Substitutions in a nanobody designed against a putative pterin-4-alpha-carbinolamine dehydratase

The target is a putative pterin-4-alpha-carbinolamine dehydratase from Sphingomonadales.

Target sequence: MVERLSELDRDEALDGLTEWDWDESRDAISRRFVFADFNEAFGFMTRVALLAEKADHHPEWSNVWNRVDIVLTTHDAGGLSARDIDMAEAIDALVG

Starting nanobody, numbered sequentially along the chain: QVQLVESGGGVVQTGDSLMLSCTVSGHSLSTLHAGWFRQTPRKQREFVAAILKGDDETIYGNSVKGRFTVSRDNAKNMVYLRMNSLKPEDTAVYFCAVRTKGRGPLQSLRGFDYWGQGTQVTVSS

Structure prediction before any mutation:
């Protein structure tokens, strides 16, 4: 069972994830990625899907044309956990 | 060969505004995605803003959202960055970039294949 981050650990982790927005009401983080077209957006989603399946931790996400919106939170923890932070970092590394 | 030249940098005070320009030659800007990145001595190059070809959709980094505006004039082949409410942490070398055939999100420096030499912006406290 993964645990929800403490306020201190959360704040420290979010200092390193400056492009992710924290939603206090859900204790979730989100980021929008914008691509040249759908082909690139869907290709990115495919790579994130593989990361998610390997980690057994899947995002809430949506795609509209060239945009991908990703939301990370841990249902079993009732908010953000280390798994969300690790996934956000992995996704950021994909895009560079 | 595509060439980019930034201008408009300088020394300003906290709270000031500044407008950077980027002249694109060797290619029609109307068919390119364009962006601005910045670099401080201690950090890697950071995404600032981008503007997509076509409908001119814009994207901003979190640290500049609401303060900076990217725009372009395709007839003059120029990209602009209007910087309002400048802070000392905005001090950096600002680079203009365009994408002719790169891939990935427009927030990623990896996707841009032509870069200017940069212009220094210094914001005094």
């Amino acid at each position: 069972m993964v645990e929800r981050l403490s306020e201190l650990d959360r704040d420290e982790a979010l200092d390193g994830l400056t492009e992710w927005d924290w939603d206090e009401s859900r204790d979730a983080i989100s980021r929008r990625f914008v691509f040249a077209d759908f082909n690139e957006a869907f290709g990115f989603m495919t790579r994130v899907a593989l990361l998610a399946e390997k980690a057994d931790h899947h995002p809430e996400w949506s795609n509209v044309w060239n945009r991908v919106d990703i939301v990370l939170t841990t249902h079993d923890a009732g908010g953000l956990s280390a798994r969300d932070i690790d996934m956000a970092e992995a996704i950021d590394a994909l895009v560079g | 060969q595509v060439q980019l030249v930034e201008s408009g940098g300088g020394v300003v005070q906290t709270g000031d505004s500044l407008m950077l320009s980027c002249t694109v030659s060797g290619h029609s800007l109307s068919t390119l995605h364009a962006g601005w990145f910045r670099q401080t001595p201690r950090k890697q190059r950071e995404f600032v803003a981008a503007i997509l070809k076509g409908d001119d959709e814009t994207i901003y980094g979190n640290s500049v959202k609401g303060r900076f505006t990217v725009s372009r004039d395709n007839a003059k082949n120029m990209v602009y960055l209007r910087m309002n409410s400048l802070k000392p942490e905005d001090t950096a070398v600002y680079f203009c970039a365009v994408r002719t055939k790169g891939r990935g999100p427009l927030q990623s420096l990896r996707g841009f294949d032509y870069w200017g030499q940069g212009t220094q912006v210094t914001v005094s406290s």

Every structure and binding effect described here is computed, and none is measured.

1. Following R103G in CDR3, the nanobody is predicted to bind the target about as tightly as the starting design. R103 rests against target E40, which glycine only grazes. Binder R99 and G104 also lose their salt bridge and backbone hydrogen bond to E40, while binder P105 gains contact with target F33. The interactions with E40 therefore appear dispensable, or at least replaceable. The starting design is kept.

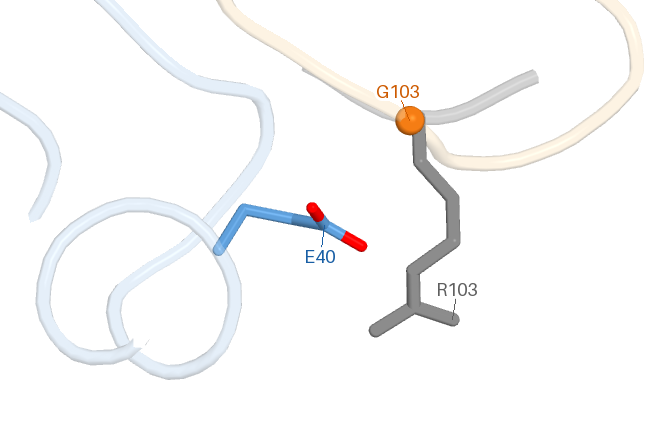
R103G beside target E40, with the old side chain in gray, the new one in orange and target residues in blue. The close-ups each come from a single predicted structure, whose polar contacts are dashed; only those that persist from model to model count as bonds in the text.

2. The predicted effect of I59V, in CDR2, on affinity is beneficial. Both isoleucine and valine pack against target V34, and the salt bridge from binder R99 to target E40 disappears. Valine keeps the branched, nonpolar shape with one carbon fewer and may fit more comfortably, although the contacts do not explain the gain. This variant becomes the best design so far.

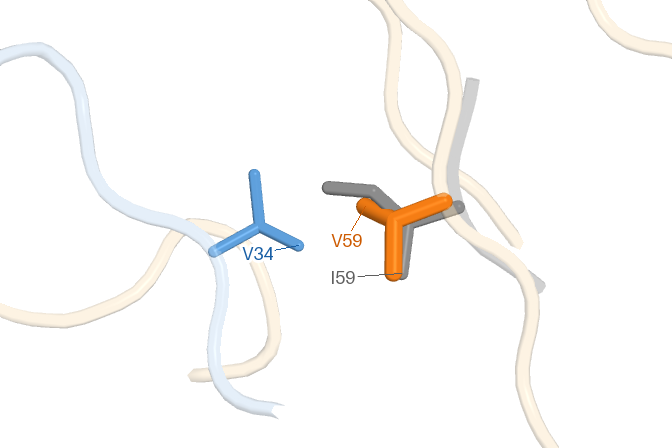
I59V beside target V34.

3. Relative to the best design so far, combining E57L and V59T in CDR2 with G104T and R110M in CDR3 seems, in the model, to strongly disfavor complex formation. No reliable binding arrangement emerges. Leucine cannot reproduce the hydrogen bond and salt bridge from E57 to target N66 and R67, and threonine brings a hydroxyl to the nonpolar contact with target V34. The substitutions also alter G104, whose backbone bonds to target E40, and R110, which lies against target G96. Any could be responsible, and none is kept.

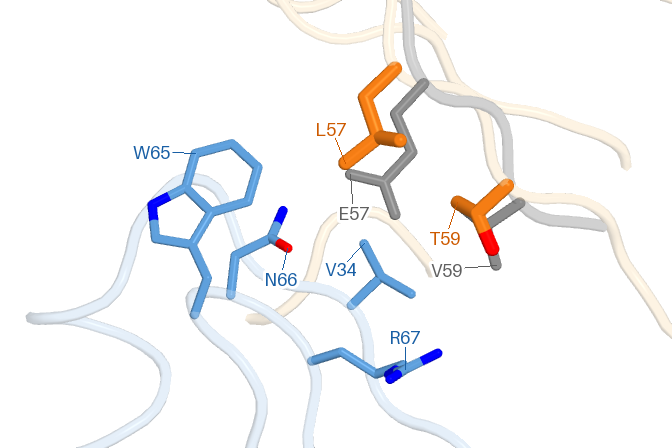
E57L and V59T with target V34, W65, N66 and R67.

4. When G104M, L106M, Q107M and R110T are introduced into CDR3, predicted binding declines sharply. M104 trades a hydrogen bond to target E40 for contact with target V95. M106 keeps the backbone pairing with target V34 but shifts from target F35 to A36, and T110 loses hold of target G96. M107 still touches target F33 but lacks the amide with which glutamine bonds to the backbone of target R32 and V34. Nonpolar contact may be a poor replacement for these hydrogen bonds, though the substitutions cannot be judged separately. All are dropped.

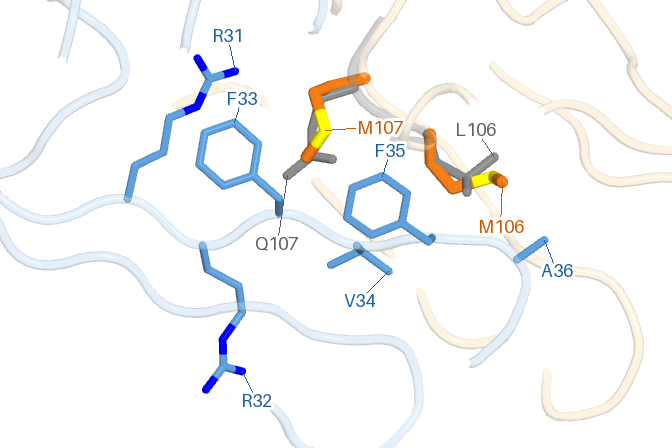
Q107M and L106M with target R31, R32, F33, V34, F35 and A36.

5. What the S108R variant does to predicted binding is reduce it greatly. Arginine, like serine at this CDR3 position, hydrogen-bonds to the backbone of target V95. Binder R99 regains its salt bridge to target E40, while binder R103 loses contact with that residue. These changes hardly explain so large a decline, but a long, charged side chain may fit poorly where a small one sat. Serine stays.

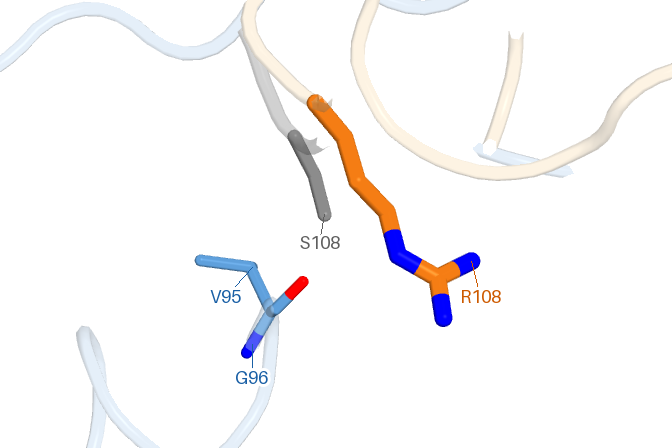
S108R with target V95 and G96.

6. In silico, S108Q should lower affinity considerably. Glutamine gives up serine's hydrogen bond and only brushes target R31, V95 and G96. Binder R110 now bonds to the V95 backbone, while binder R103 and L106 lose contact with target E40 and F35, respectively. Since both longer polar residues fare badly, with or without the hydrogen bond, position 108 probably needs a small side chain. Serine is again retained.

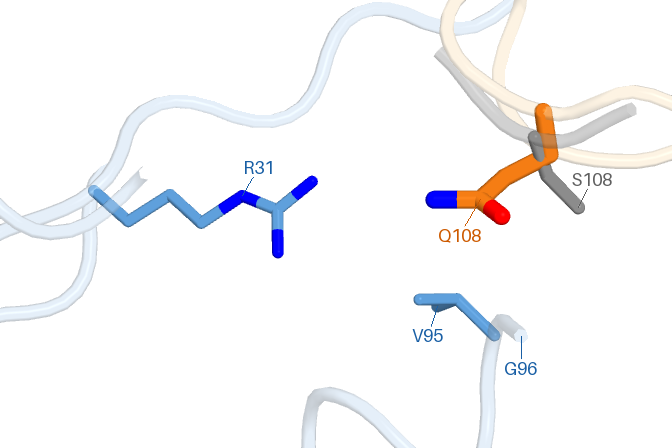
S108Q with target R31, V95 and G96.

7. Following G104A, the binder is expected to hold the target far less tightly. Glycine's backbone hydrogen bond to target E40 is lost, and alanine barely reaches target F35 and E40. Binder L106 comes away from F35, although the R99 salt bridge returns. The same hydrogen bond vanished harmlessly in variant 1, so a likelier cause is that the loop needs glycine's small size or backbone freedom. That also fits variants 3 and 4. G104 is kept.

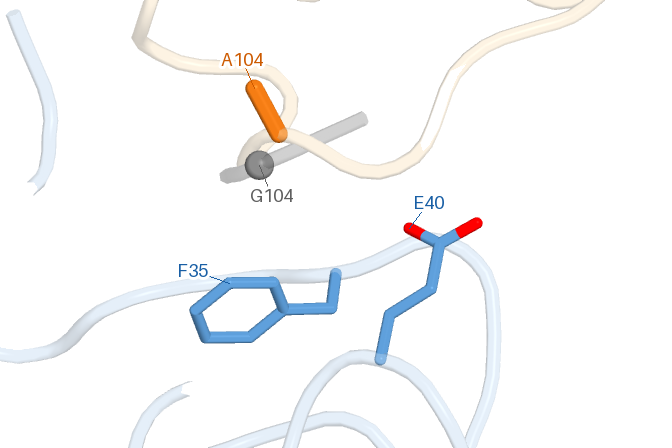
G104A with target F35 and E40.

8. The computed effect of Q107V on affinity is strongly detrimental. Glutamine lies against target F33 and hydrogen-bonds to the backbone of target R32 and V34, whereas the valine variant has no dependable placement on the target. Exposed backbone groups on a strand favor polar partners, and a short hydrocarbon side chain cannot serve as one. The substitution is discarded.

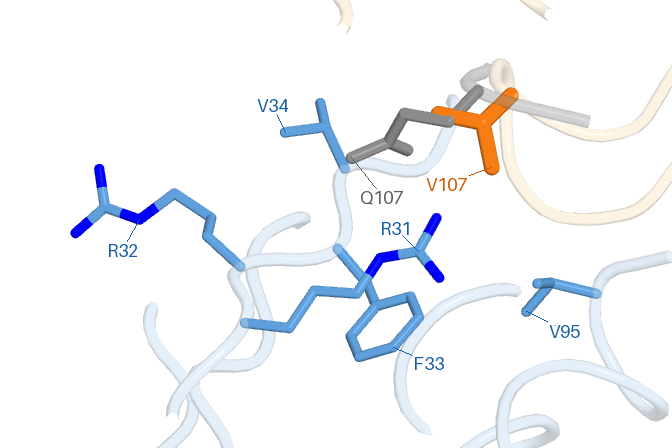
Q107V with target R31, R32, F33, V34 and V95.

9. Relative to the best design so far, Q107W is predicted to strongly disfavor complex formation. Again the model cannot settle on a complex. Tryptophan offers ample surface for target F33, but its rigid ring lacks the paired donor and acceptor of an amide. Taken with valine and methionine, this suggests that position 107 depends on glutamine's hydrogen bonding more than on nonpolar bulk. Q107 remains.

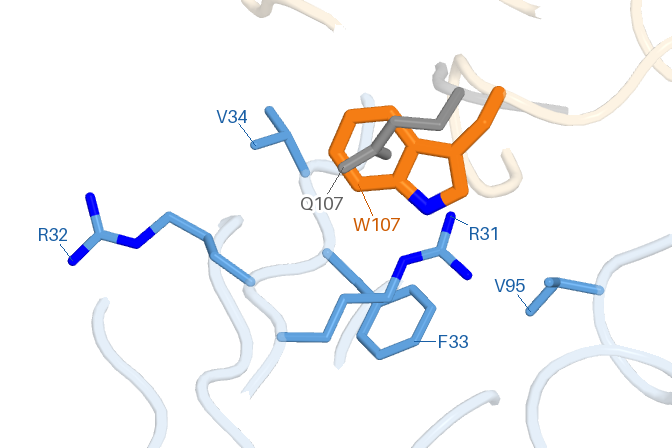
Q107W laid onto the earlier design's pose, with target R31, R32, F33, V34 and V95.

10. When H33I in CDR1, E57L in CDR2 and P105Y in CDR3 are introduced together, modelled binding falls steeply. No trustworthy pose is found. Beforehand, H33 touches target A36, E57 pairs with target N66 and R67, and P105 nestles among target F33, F35 and V95. Tyrosine may crowd that nonpolar patch, and leucine removes a complementary charge, but the blame cannot be divided. The set is dropped.

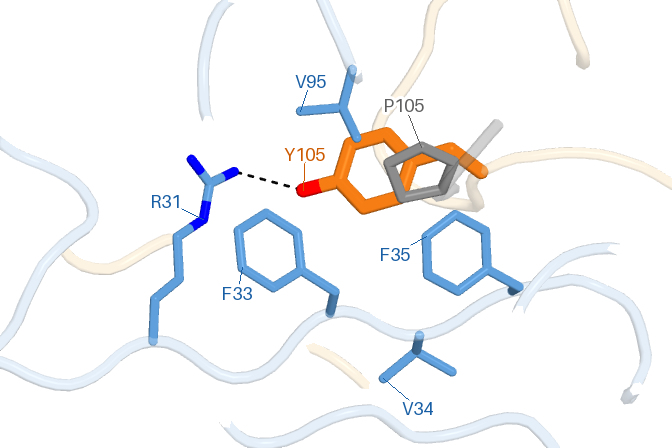
P105Y with target R31, F33, V34, F35 and V95.

11. What R99G, K101G, R103G and L109P, all in CDR3, do to predicted binding is improve it. Of the old residues, only R103 has a steady contact, with target E40. G99 makes none, G101 skims target A36 and E40, G103 skims E40, and P109 skims target G96. Binder R110 gains a hydrogen bond to the backbone of target L94, while binder G104 loses its bond to E40 and L106 its packing on target F35. Shedding positive charge and reshaping the loop may help it settle, but no single substitution can be credited, and R103G alone was neutral. This is now the best design so far.

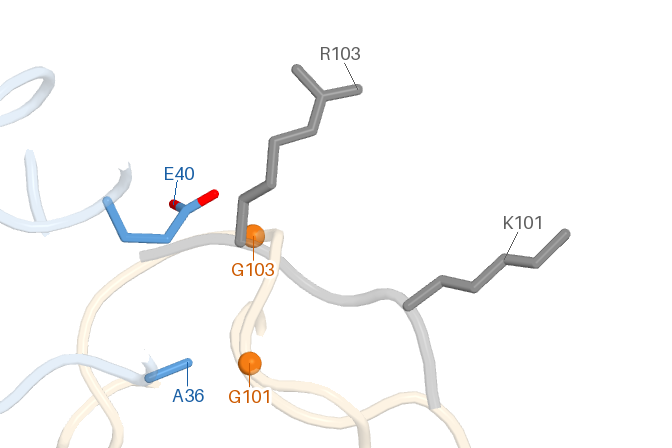
R103G and K101G with target A36 and E40.

12. In silico, G103N should leave affinity essentially unaltered. Asparagine, like glycine, makes only glancing contact with target E40. Arginine, glycine and asparagine are all tolerated here, which suggests that this side chain contributes little. G103 stays.

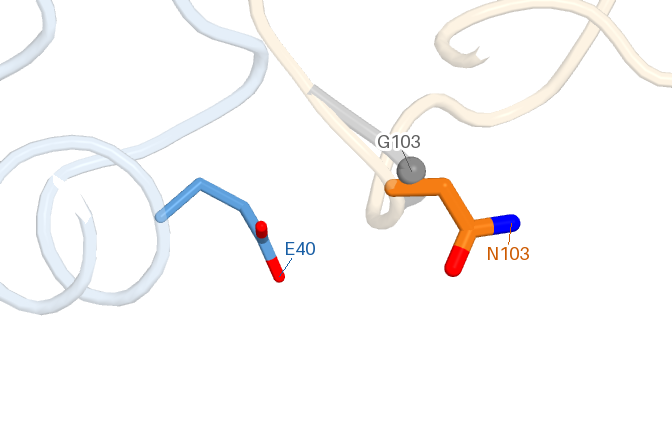
G103N beside target E40.

13. Following G99R, P105I and R110K, the binder is predicted to bind much less tightly. R99 finds no steady partner, and I105 touches the same target F33, F35 and V95 as proline. K110 loses arginine's hydrogen bond to the backbone of target L94, and binder S108 stops packing against V95. New contacts, from binder K65, G104 and L106 to target D21, A36 and F35 respectively, do not compensate. Proline's rigidity or arginine's multiple hydrogen-bond donors may be what is missed. None of the substitutions is carried forward.

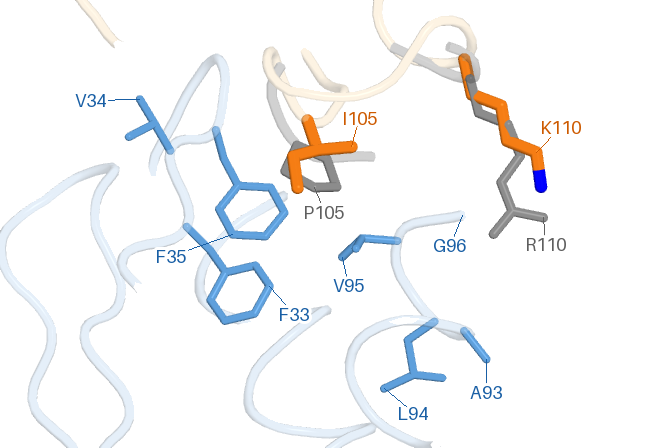
P105I and R110K with target F33, V34, F35, A93, L94, V95 and G96.

14. The expected effect on affinity of L52I in CDR2, with G101R, P105A and R110S in CDR3, is markedly detrimental. I52 keeps leucine's contact with target V34, R101 engages nothing steadily, and binder L106 regains target F35. A105 retains F35 and target V95 but loses target F33. S110 merely brushes V95 and makes no bond to target L94. Positions 105 and 110 are again plausible causes, though neither is isolated. The variant is set aside.

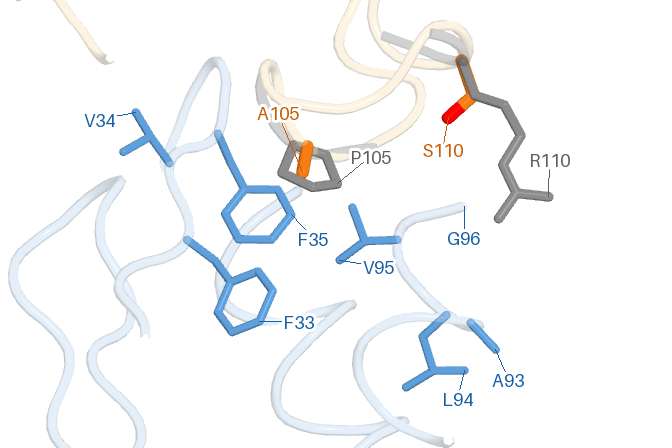
P105A and R110S with target F33, V34, F35, A93, L94, V95 and G96.

15. Relative to the best design so far, G102D in CDR3 seems to leave modelled complex formation about the same. Glycine scarcely touches target E40, while aspartate puts a like charge near it, and binder Q107 loses its packing on target F33. The repulsion may be weak because water screens it. G102 is retained.

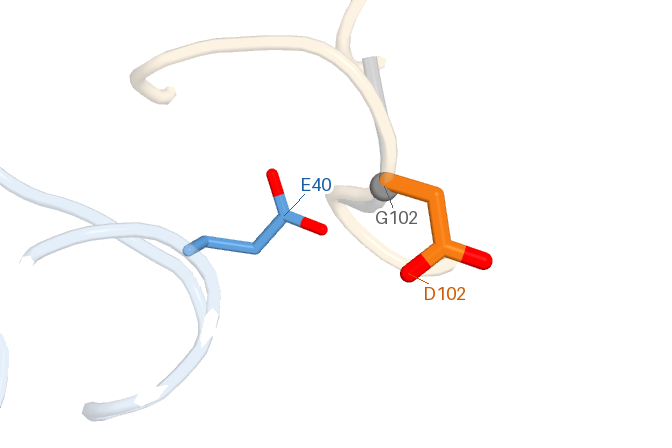
G102D beside target E40.

16. When E57P, G101Y and R110P are introduced, predicted binding drops substantially. P57 loses the salt bridge to target R67, and P110 exchanges the hydrogen bond to target L94 for slight contact with target V95. Binder S108 also stops packing against V95. Y101 gains contact with target D37, apparently too little to offset the lost polar interactions or any backbone strain from the prolines. These substitutions are not kept.

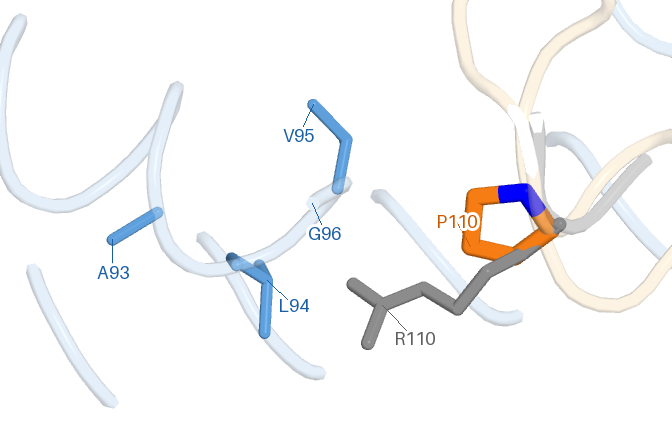
R110P with target A93, L94, V95 and G96.

17. What G54R and D55G in CDR2, with G111A in CDR3, do to computed binding is improve it. None of these positions touches the target steadily before or after, and binder L52 and Q107 lose their packing on target V34 and F33, respectively. The contacts do not explain the gain, which may come from loop conformation or altered charge. All three substitutions are kept.

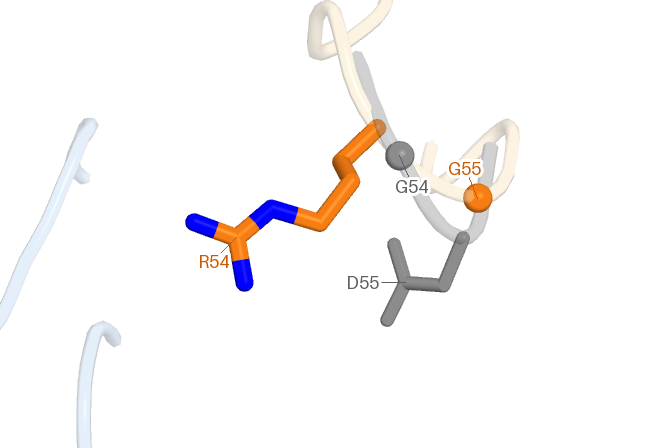
G54R and D55G, with no target residue close enough to be drawn.

Variant 17 is the best design overall, with a confidently modelled interface and far better predicted binding than the start. It carries G54R, D55G, I59V, R99G, K101G, R103G, L109P and G111A.

Final sequence: QVQLVESGGGVVQTGDSLMLSCTVSGHSLSTLHAGWFRQTPRKQREFVAAILKRGDETVYGNSVKGRFTVSRDNAKNMVYLRMNSLKPEDTAVYFCAVGTGGGGPLQSPRAFDYWGQGTQVTVSS

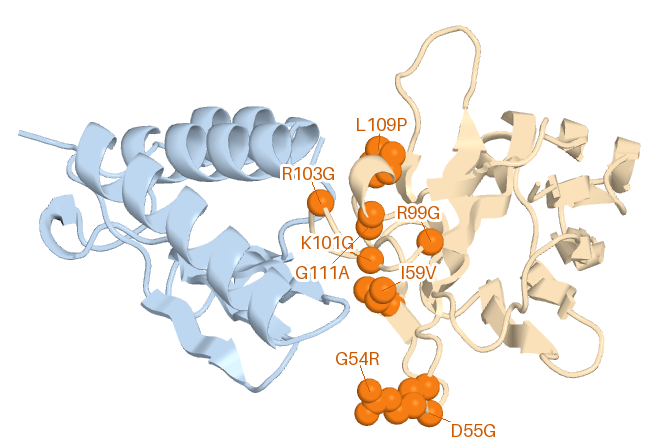
The whole final complex, with the target in pale blue, the binder in pale orange and side chains that differ from the start as orange spheres.

The predictions favor a binder whose CDR3 engages the target's strand at R32 to V34 and the chain end around V95. Binder L106 pairs backbone to backbone with target V34. Single substitutions most clearly support glutamine at 107 for hydrogen bonds to the strand, a small serine at 108 beside target V95, and glycine at 104. Binder P105 fits the nonpolar patch of target F33, F35, F44 and V95, and binder R110 bonds to the backbone of target L94 and V95. Both look worth preserving, although they were changed only in combinations.

Outside CDR3, the predictions favor valine at 59 against target V34 and, less certainly, an acidic residue at 57 facing target N66 and R67. Binder H33 touches target A36, and framework N62 hydrogen-bonds to target T18, E19 and D21, though the separate value of these contacts is untested.

The models argue against enlarging positions 104 or 108 and against nonpolar replacements at 107. A salt bridge to target E40 appears unnecessary. The predicted gains come from a subtle trim at 59 and from combined changes at loop positions mostly peripheral to the interface, with the central residues left in place.